# A minibinder against a bacterial nucleotidyltransferase

The target was a bacterial protein of the nucleotidyltransferase family, and the binder a 91-residue minibinder.

Target sequence: MRPSSRVAQVCQLLNAEEARYLVVGAIAMQLWGTTRATRDIDILIDPTLENADRVLRALGHLPVGVAAEFTAADIVSRGVTMIGDTPNVDILTRAWNLQWCDAERDIAVFTIDGVAVPTVSLRSLIESKRTGRLQDLADIQVLEELQRLAGKP

Starting binder: GIEVRLNVEKKGDFVRVTIIIHDTDTGKHFEILRALYLLRIGERKEPDFEVFFLGKVYRVVIVAVRNSSNSISVEVRVTNDDFDALLRKRV

This is the structural model for those sequences.
Amino acid sequence: MRPSSRVAQVCQLLNAEEARYLVVGAIAMQLWGTTRATRDIDILIDPTLENADRVLRALGHLPVGVAAEFTAADIVSRGVTMIGDTPNVDILTRAWNLQWCDAERDIAVFTIDGVAVPTVSLRSLIESKRTGRLQDLADIQVLEELQRLAGKP
Amino acid sequence: GIEVRLNVEKKGDFVRVTIIIHDTDTGKHFEILRALYLLRIGERKEPDFEVFFLGKVYRVVIVAVRNSSNSISVEVRVTNDDFDALLRKRV
Repeated sequence: MRPSSRVAQVCQLLNAEEARYLVVGAIAMQLWGTTRATRDIDILIDPTLENADRVLRALGHLPVGVAAEFTAADIVSRGVTMIGDTPNVDILTRAWNLQWCDAERDIAVFTIDGVAVPTVSLRSLIESKRTGRLQDLADIQVLEELQRLAGKP
Repeated sequence: GIEVRLNVEKKGDFVRVTIIIHDTDTGKHFEILRALYLLRIGERKEPDFEVFFLGKVYRVVIVAVRNSSNSISVEVRVTNDDFDALLRKRV
């Protein structure tokens, strides 16, 4: 069954290849309850050649096939590799100041259209936003309020 | 200081754009790779995006230009509060 959500479609492909990834960025903000408009799907990956190859195989099933232009070595040697397909998927080896080895210890899993969507934890998302920029500070305030509300069932 | 380098390579219907933000003091760098699909003659601007490197956020704009003389020009601008680099490469 093909999911109707673009995020779920991408995650279904990644899950089928057993890729190790976490949804980050604006989609993660949306999943945690903020209202952020976005056209891009950002994923933080385990930066090994084996895992990058799994990610590229998954994204090779997107309509344009842009992932075929990249190798696993392209991915792991770079901070961002932008797979301009439908949808756009950005492959990150660092998400702001967040690295895979820390982010994987504490994850959230959402379900969209029956598809598991592994996502950066709220705590890790907050920490990744500590850049000093005014917009990131504003994002932190919203996320910290959501975190407080989650602690009050 | 911060240096930006731009590499552009045409491969079939795609242009590979590599942007390197390099800190010459530490030798550390952040690399961005994008493939751009070129179907039409003309100029277009990709949406800007942001990257985080060594405690600073950089805004990056990628533009692809194709003209009738069989050349492709890519223009990239990388900025933050203290930095502004504009690079162009033709293939």

The site centered on a target strand, Val80 to Ile83. Nearby lay a stretch of helix and loop bearing Glu69, Phe70, Asp74 and Arg78, while other target loops presented Trp96, Asn97, Thr131 and Arg133. All structures and outcomes here reflect a model's predictions, with nothing measured at the bench. Each candidate was made from the best design so far, the current lead, and compared with it.

## The central strand and its neighbors

The first candidate had glutamate in place of the binder's Arg34, a third-strand residue resting against target Met82. It was inferior by the score and was set aside. Glu34 still lay against Met82, and binder Arg40 gained a hydrogen bond to the backbone of target Gly84, so the contacts did not explain the decline.

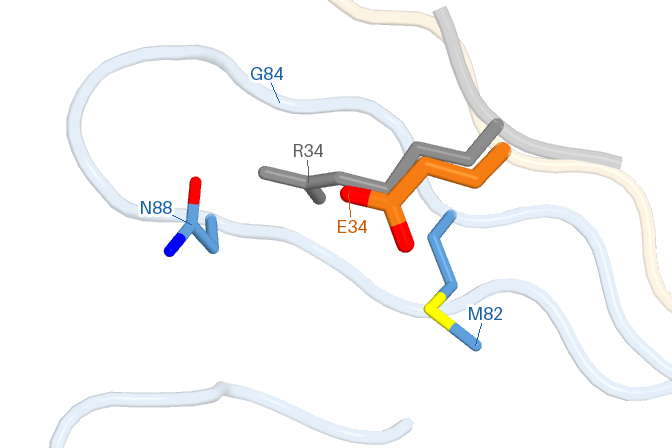
Glutamate in place of Arg34 near target Met82, Gly84 and Asn88, with the old side chain gray, the new one orange and target residues blue. Throughout, dashed lines are the polar contacts of just the one model drawn; the text follows the consensus of the predictions, so the two can differ.

Next came aspartate in place of Thr18 together with valine in place of Asp48. On the binder's second strand, Thr18 had grazed target Arg78; Asp48, on its fourth, had no lasting target contact. The calculation favored the pair, which became the current lead. Asp18 formed a salt bridge with Arg78, while Val48 still had no steady partner. The new charge pair was a plausible cause, though neither change was tested alone.

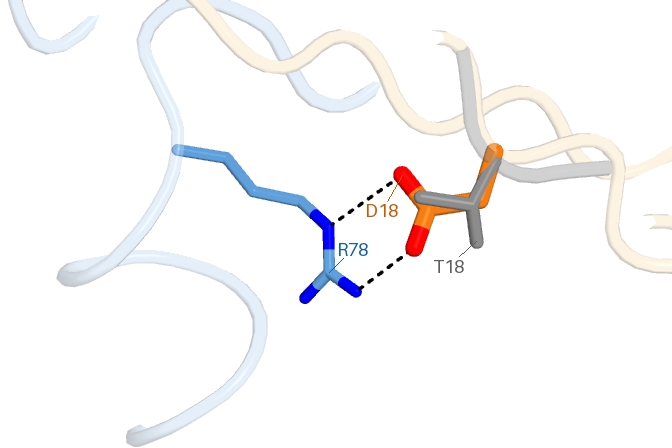
Aspartate in place of Thr18, beside target Arg78.

Glycine in place of Ala35 removed a third-strand methyl group that had touched target Phe70. Predicted binding was improved, and the change was kept. Gly35 made backbone hydrogen bonds with target Met82 and Gly84. Binder Phe14 shifted from target Val66 to Phe70, while binder Tyr37 settled against Val66 and hydrogen-bonded to target Glu69. Glycine's small size and flexibility probably let the pairing between the backbones extend.

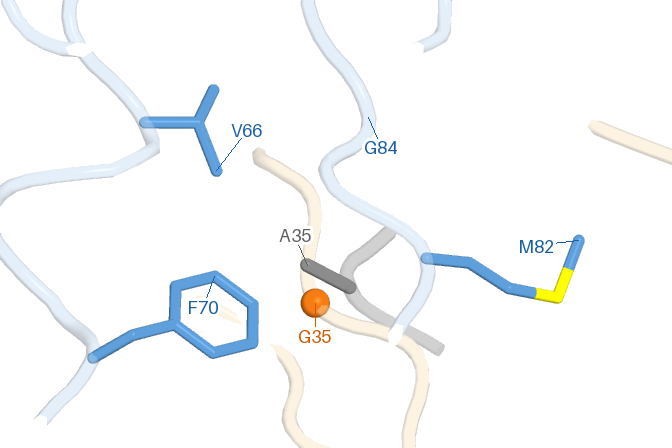
Glycine in place of Ala35, with target Val66, Phe70, Met82 and Gly84.

Lysine was then tried in place of the binder's Leu33. This third-strand leucine sat among target Phe70, Asp74, Arg78 and Thr81, its backbone hydrogen-bonded to target Val80 and Met82. The candidate was strongly disfavored by the calculation. It could not be placed reliably on the target, perhaps because burying a charge there cost too much, even with Asp74 nearby.

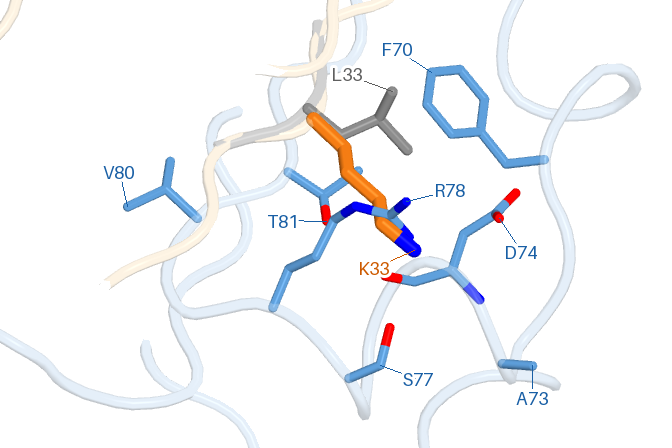
Lysine in place of Leu33, overlaid on the earlier pose among target Phe70, Asp74, Arg78 and Thr81.

## The two flanks of the site

On the binder's fourth strand, leucine went in place of Phe52, whose ring lay against target Trp96, Asn97 and Thr131. Predicted binding was essentially unchanged, and the current lead stood. Leu52 kept Trp96 and Asn97 but lost Thr131, and binder Arg44 came near the like charge of target Arg39. An aromatic ring appeared dispensable here.

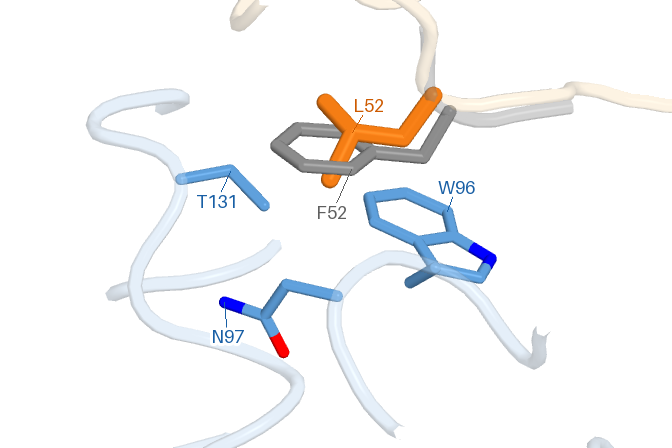
Leucine in place of Phe52, facing target Trp96, Asn97 and Thr131.

Another candidate carried alanine in place of Glu31. This third-strand glutamate leaned on target Arg78 and formed a salt bridge with it, while its backbone paired with target Gly79 and Val80. The change was predicted to destabilize the complex severely. No trustworthy arrangement of the chains emerged, but the loss of both packing and negative charge beside Arg78 was a likely reason.

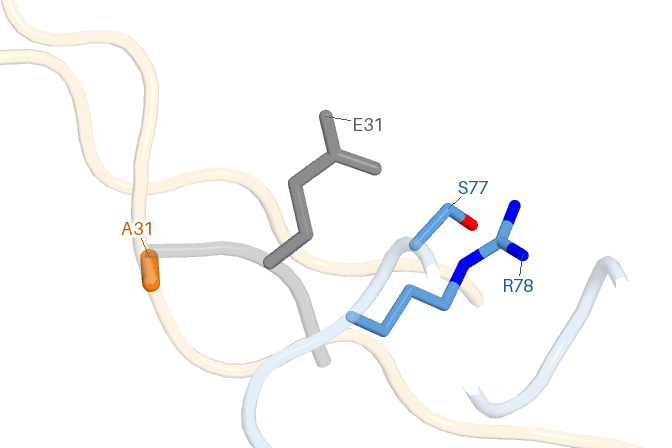
Alanine in place of Glu31, superimposed on the earlier pose beside target Ser77 and Arg78.

Leucine in place of Arg16 altered a second-strand position that formed a salt bridge with target Asp74 but also stood near the positive charge of target Arg78. Predicted binding was reduced, so arginine stayed. Leu16 reached target Phe70, and binder Phe14 regained target Val66. Apparently the salt bridge was worth more than the added packing and the relief from repulsion.

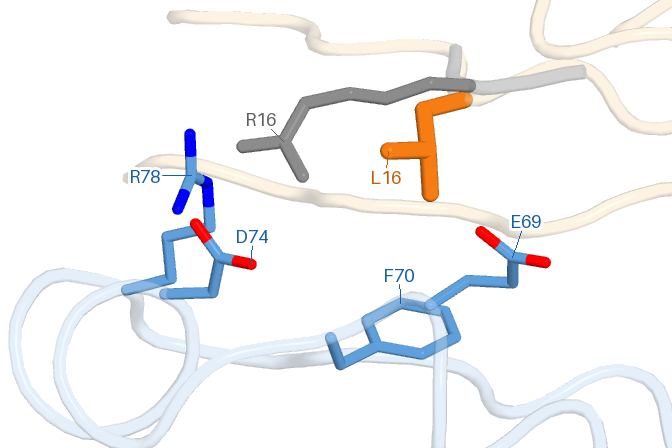
Leucine in place of Arg16, with target Glu69, Phe70, Asp74 and Arg78.

## Around target Thr81 and Met82

Isoleucine in place of Leu33 moved the branch point of the binder side chain lodged among target Phe70, Asp74, Arg78 and Thr81. This candidate was far inferior by the score. Ile33 preserved the backbone hydrogen bonds and most of the packing, losing only Asp74. So modest a difference hardly explained the size of the drop, although branching next to the backbone may have fitted the pocket poorly.

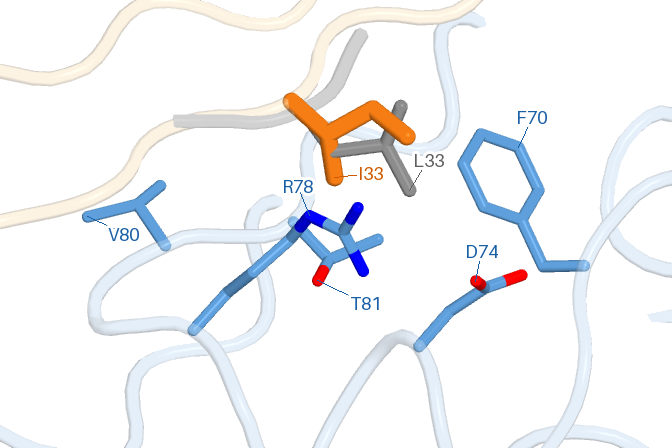
Isoleucine in place of Leu33, amid target Phe70, Asp74, Arg78, Val80 and Thr81.

Proline in place of Leu33 arrived together with tyrosine in place of Gly55. The leucine occupied that same pocket and paired with target Val80 and Met82; the glycine, in a binder loop, only brushed target Thr131. Together the changes were predicted to impair binding greatly, and the model found no convincing placement. Proline lacks the amide hydrogen used in strand pairing, making it the likelier culprit, but the tyrosine's share could not be separated.

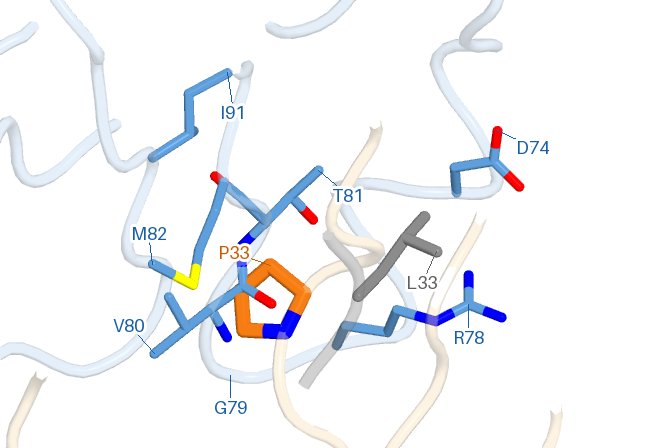
Proline in place of Leu33, laid over the earlier pose near target Asp74, Arg78, Val80, Thr81 and Met82.

Alanine was put in place of Pro47, a fourth-strand binder residue in faint contact with target Met82. The result was superior by the score and became the current lead. Ala47 touched Met82 just as lightly, so the contacts offered no explanation. Restoring an amide hydrogen may have helped the binder's own sheet.

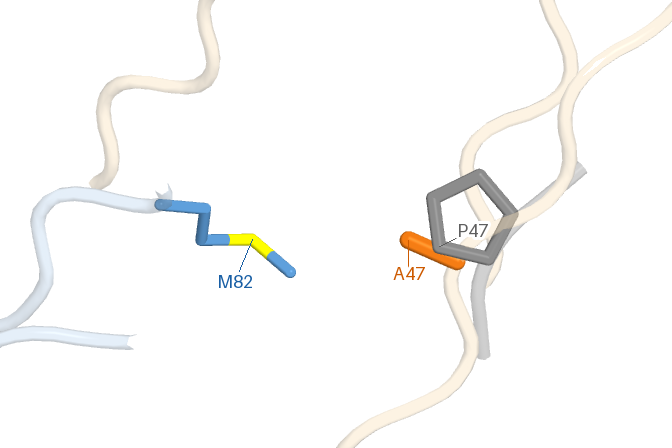
Alanine in place of Pro47, near target Met82.

Valine in place of Ile32 shortened a third-strand side chain that, in the current lead, skimmed target Arg78, Val80 and Met82. The calculation had no clear preference, and isoleucine was retained. Val32 nestled against Val80, suggesting that either branched hydrophobic residue could serve.

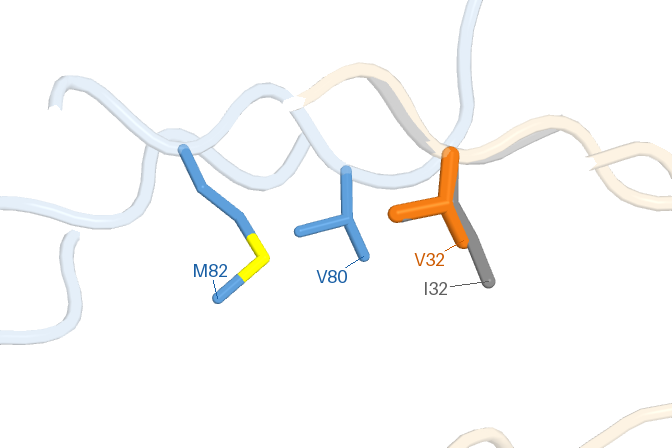
Valine in place of Ile32, beside target Val80 and Met82.

## The target loops bordering the strand

With methionine in place of Phe52, a flexible chain replaced the binder ring facing target Trp96, Asn97 and Thr131. The candidate was about level by the score and was not carried forward. Met52 met the same partners. As with leucine, a sizeable nonpolar side chain seemed sufficient.

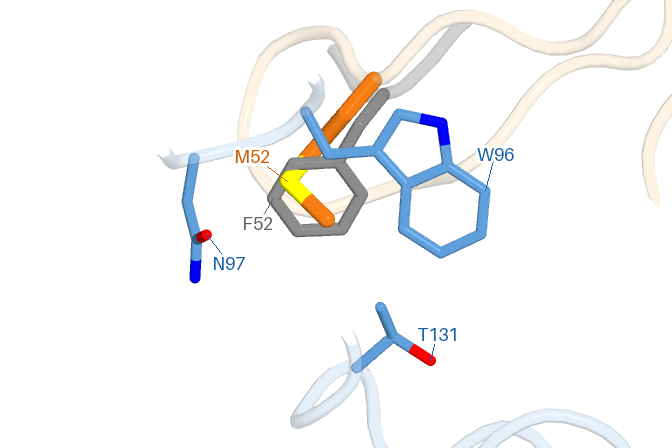
Methionine in place of Phe52, with target Trp96, Asn97 and Thr131.

Aspartate in place of Glu50 was combined with leucine in place of Phe52, both on the binder's fourth strand. Glu50 had formed a salt bridge with target Arg133, and Phe52 had covered target Trp96, Asn97 and Thr131. Predicted binding stayed about the same, as did the choice of current lead. Asp50 kept the salt bridge, and Leu52 this time retained Thr131 along with the other partners. This patch seemed able to accommodate smaller residues of similar chemistry.

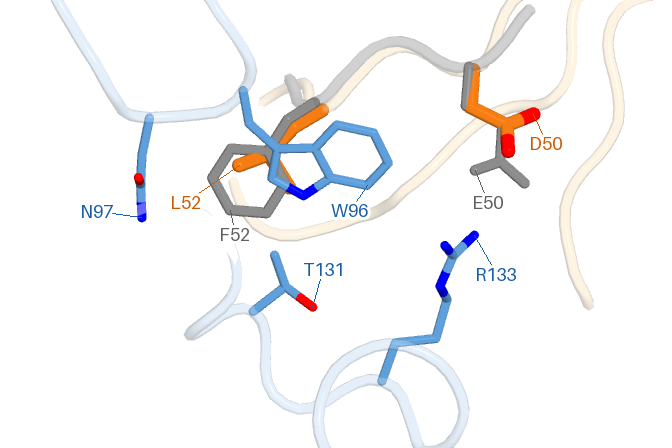
Aspartate in place of Glu50 and leucine in place of Phe52, with target Trp96, Asn97, Thr131 and Arg133.

One candidate paired methionine in place of Leu36 with isoleucine in place of Val57. From the binder's third strand, Leu36 scarcely reached target Val66 and Gly84; Val57, on its fifth, pressed against target Trp96, Thr131 and Arg133. The pair was neither favored nor disfavored by the calculation and was not adopted. Both new residues reproduced the old contacts, so the extra reach apparently added little.

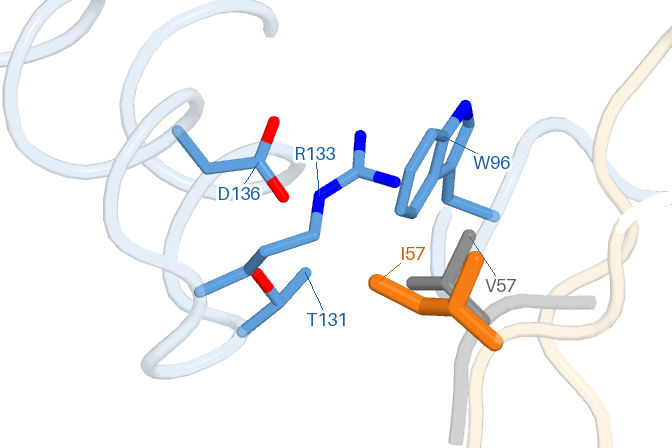
Isoleucine in place of Val57, among target Trp96, Thr131, Arg133 and Asp136.

Aspartate in place of Glu31 shortened the binder side chain that lay along target Arg78 and formed a salt bridge with it. Predicted binding was effectively unchanged, and glutamate stayed. Asp31 lost the salt bridge but kept the packing and the backbone bonds to target Gly79 and Val80. Set beside the alanine result, this suggested that packing or a nearby negative charge mattered more than the bridge itself.

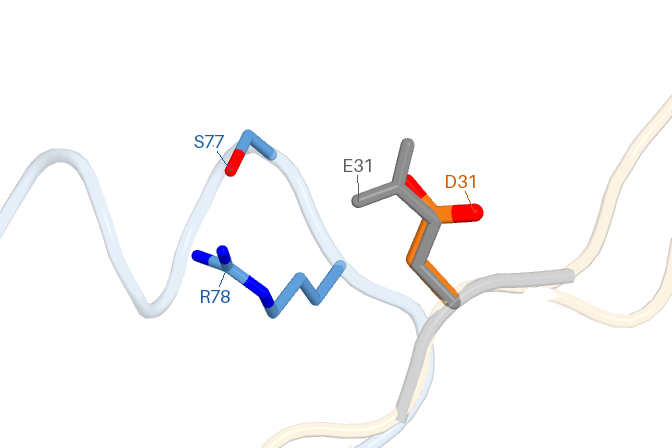
Aspartate in place of Glu31, beside target Ser77 and Arg78.

## The interface as a whole

The best design carried aspartate in place of Thr18, glycine in place of Ala35, alanine in place of Pro47 and valine in place of Asp48. It was far superior to the start by the score, and its interface was predicted with confidence.

Final binder: GIEVRLNVEKKGDFVRVDIIIHDTDTGKHFEILRGLYLLRIGERKEAVFEVFFLGKVYRVVIVAVRNSSNSISVEVRVTNDDFDALLRKRV

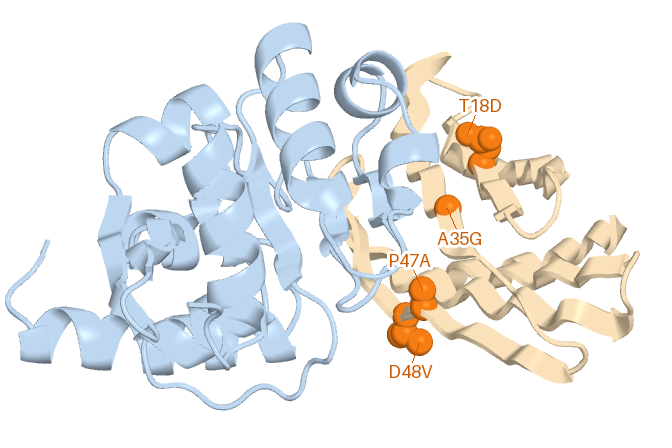
The final complex, with the target pale blue, the binder pale orange and side chains that differ from the start as orange spheres.

The predictions favored a binder strand paired with the target backbone between Gly79 and Gly84, through binder positions 31, 33 and 35. They preferred an acidic residue at 31 against target Arg78, leucine at 33 in the pocket beside target Phe70, and glycine at 35. Alongside, binder Arg16 and Asp18 complemented target Asp74 and Arg78, while the binder's aromatic Phe14, Phe30, Tyr37 and Phe49 supplied packing.

Near target Trp96 and Arg133 the calculation was more permissive, accepting either acid at binder position 50 and each hydrophobic residue tried at 52 and 57. It argued most strongly against replacing the binder's Leu33, even with isoleucine, or trimming Glu31 to alanine, and also against exchanging Arg16 for leucine or reversing the charge of Arg34.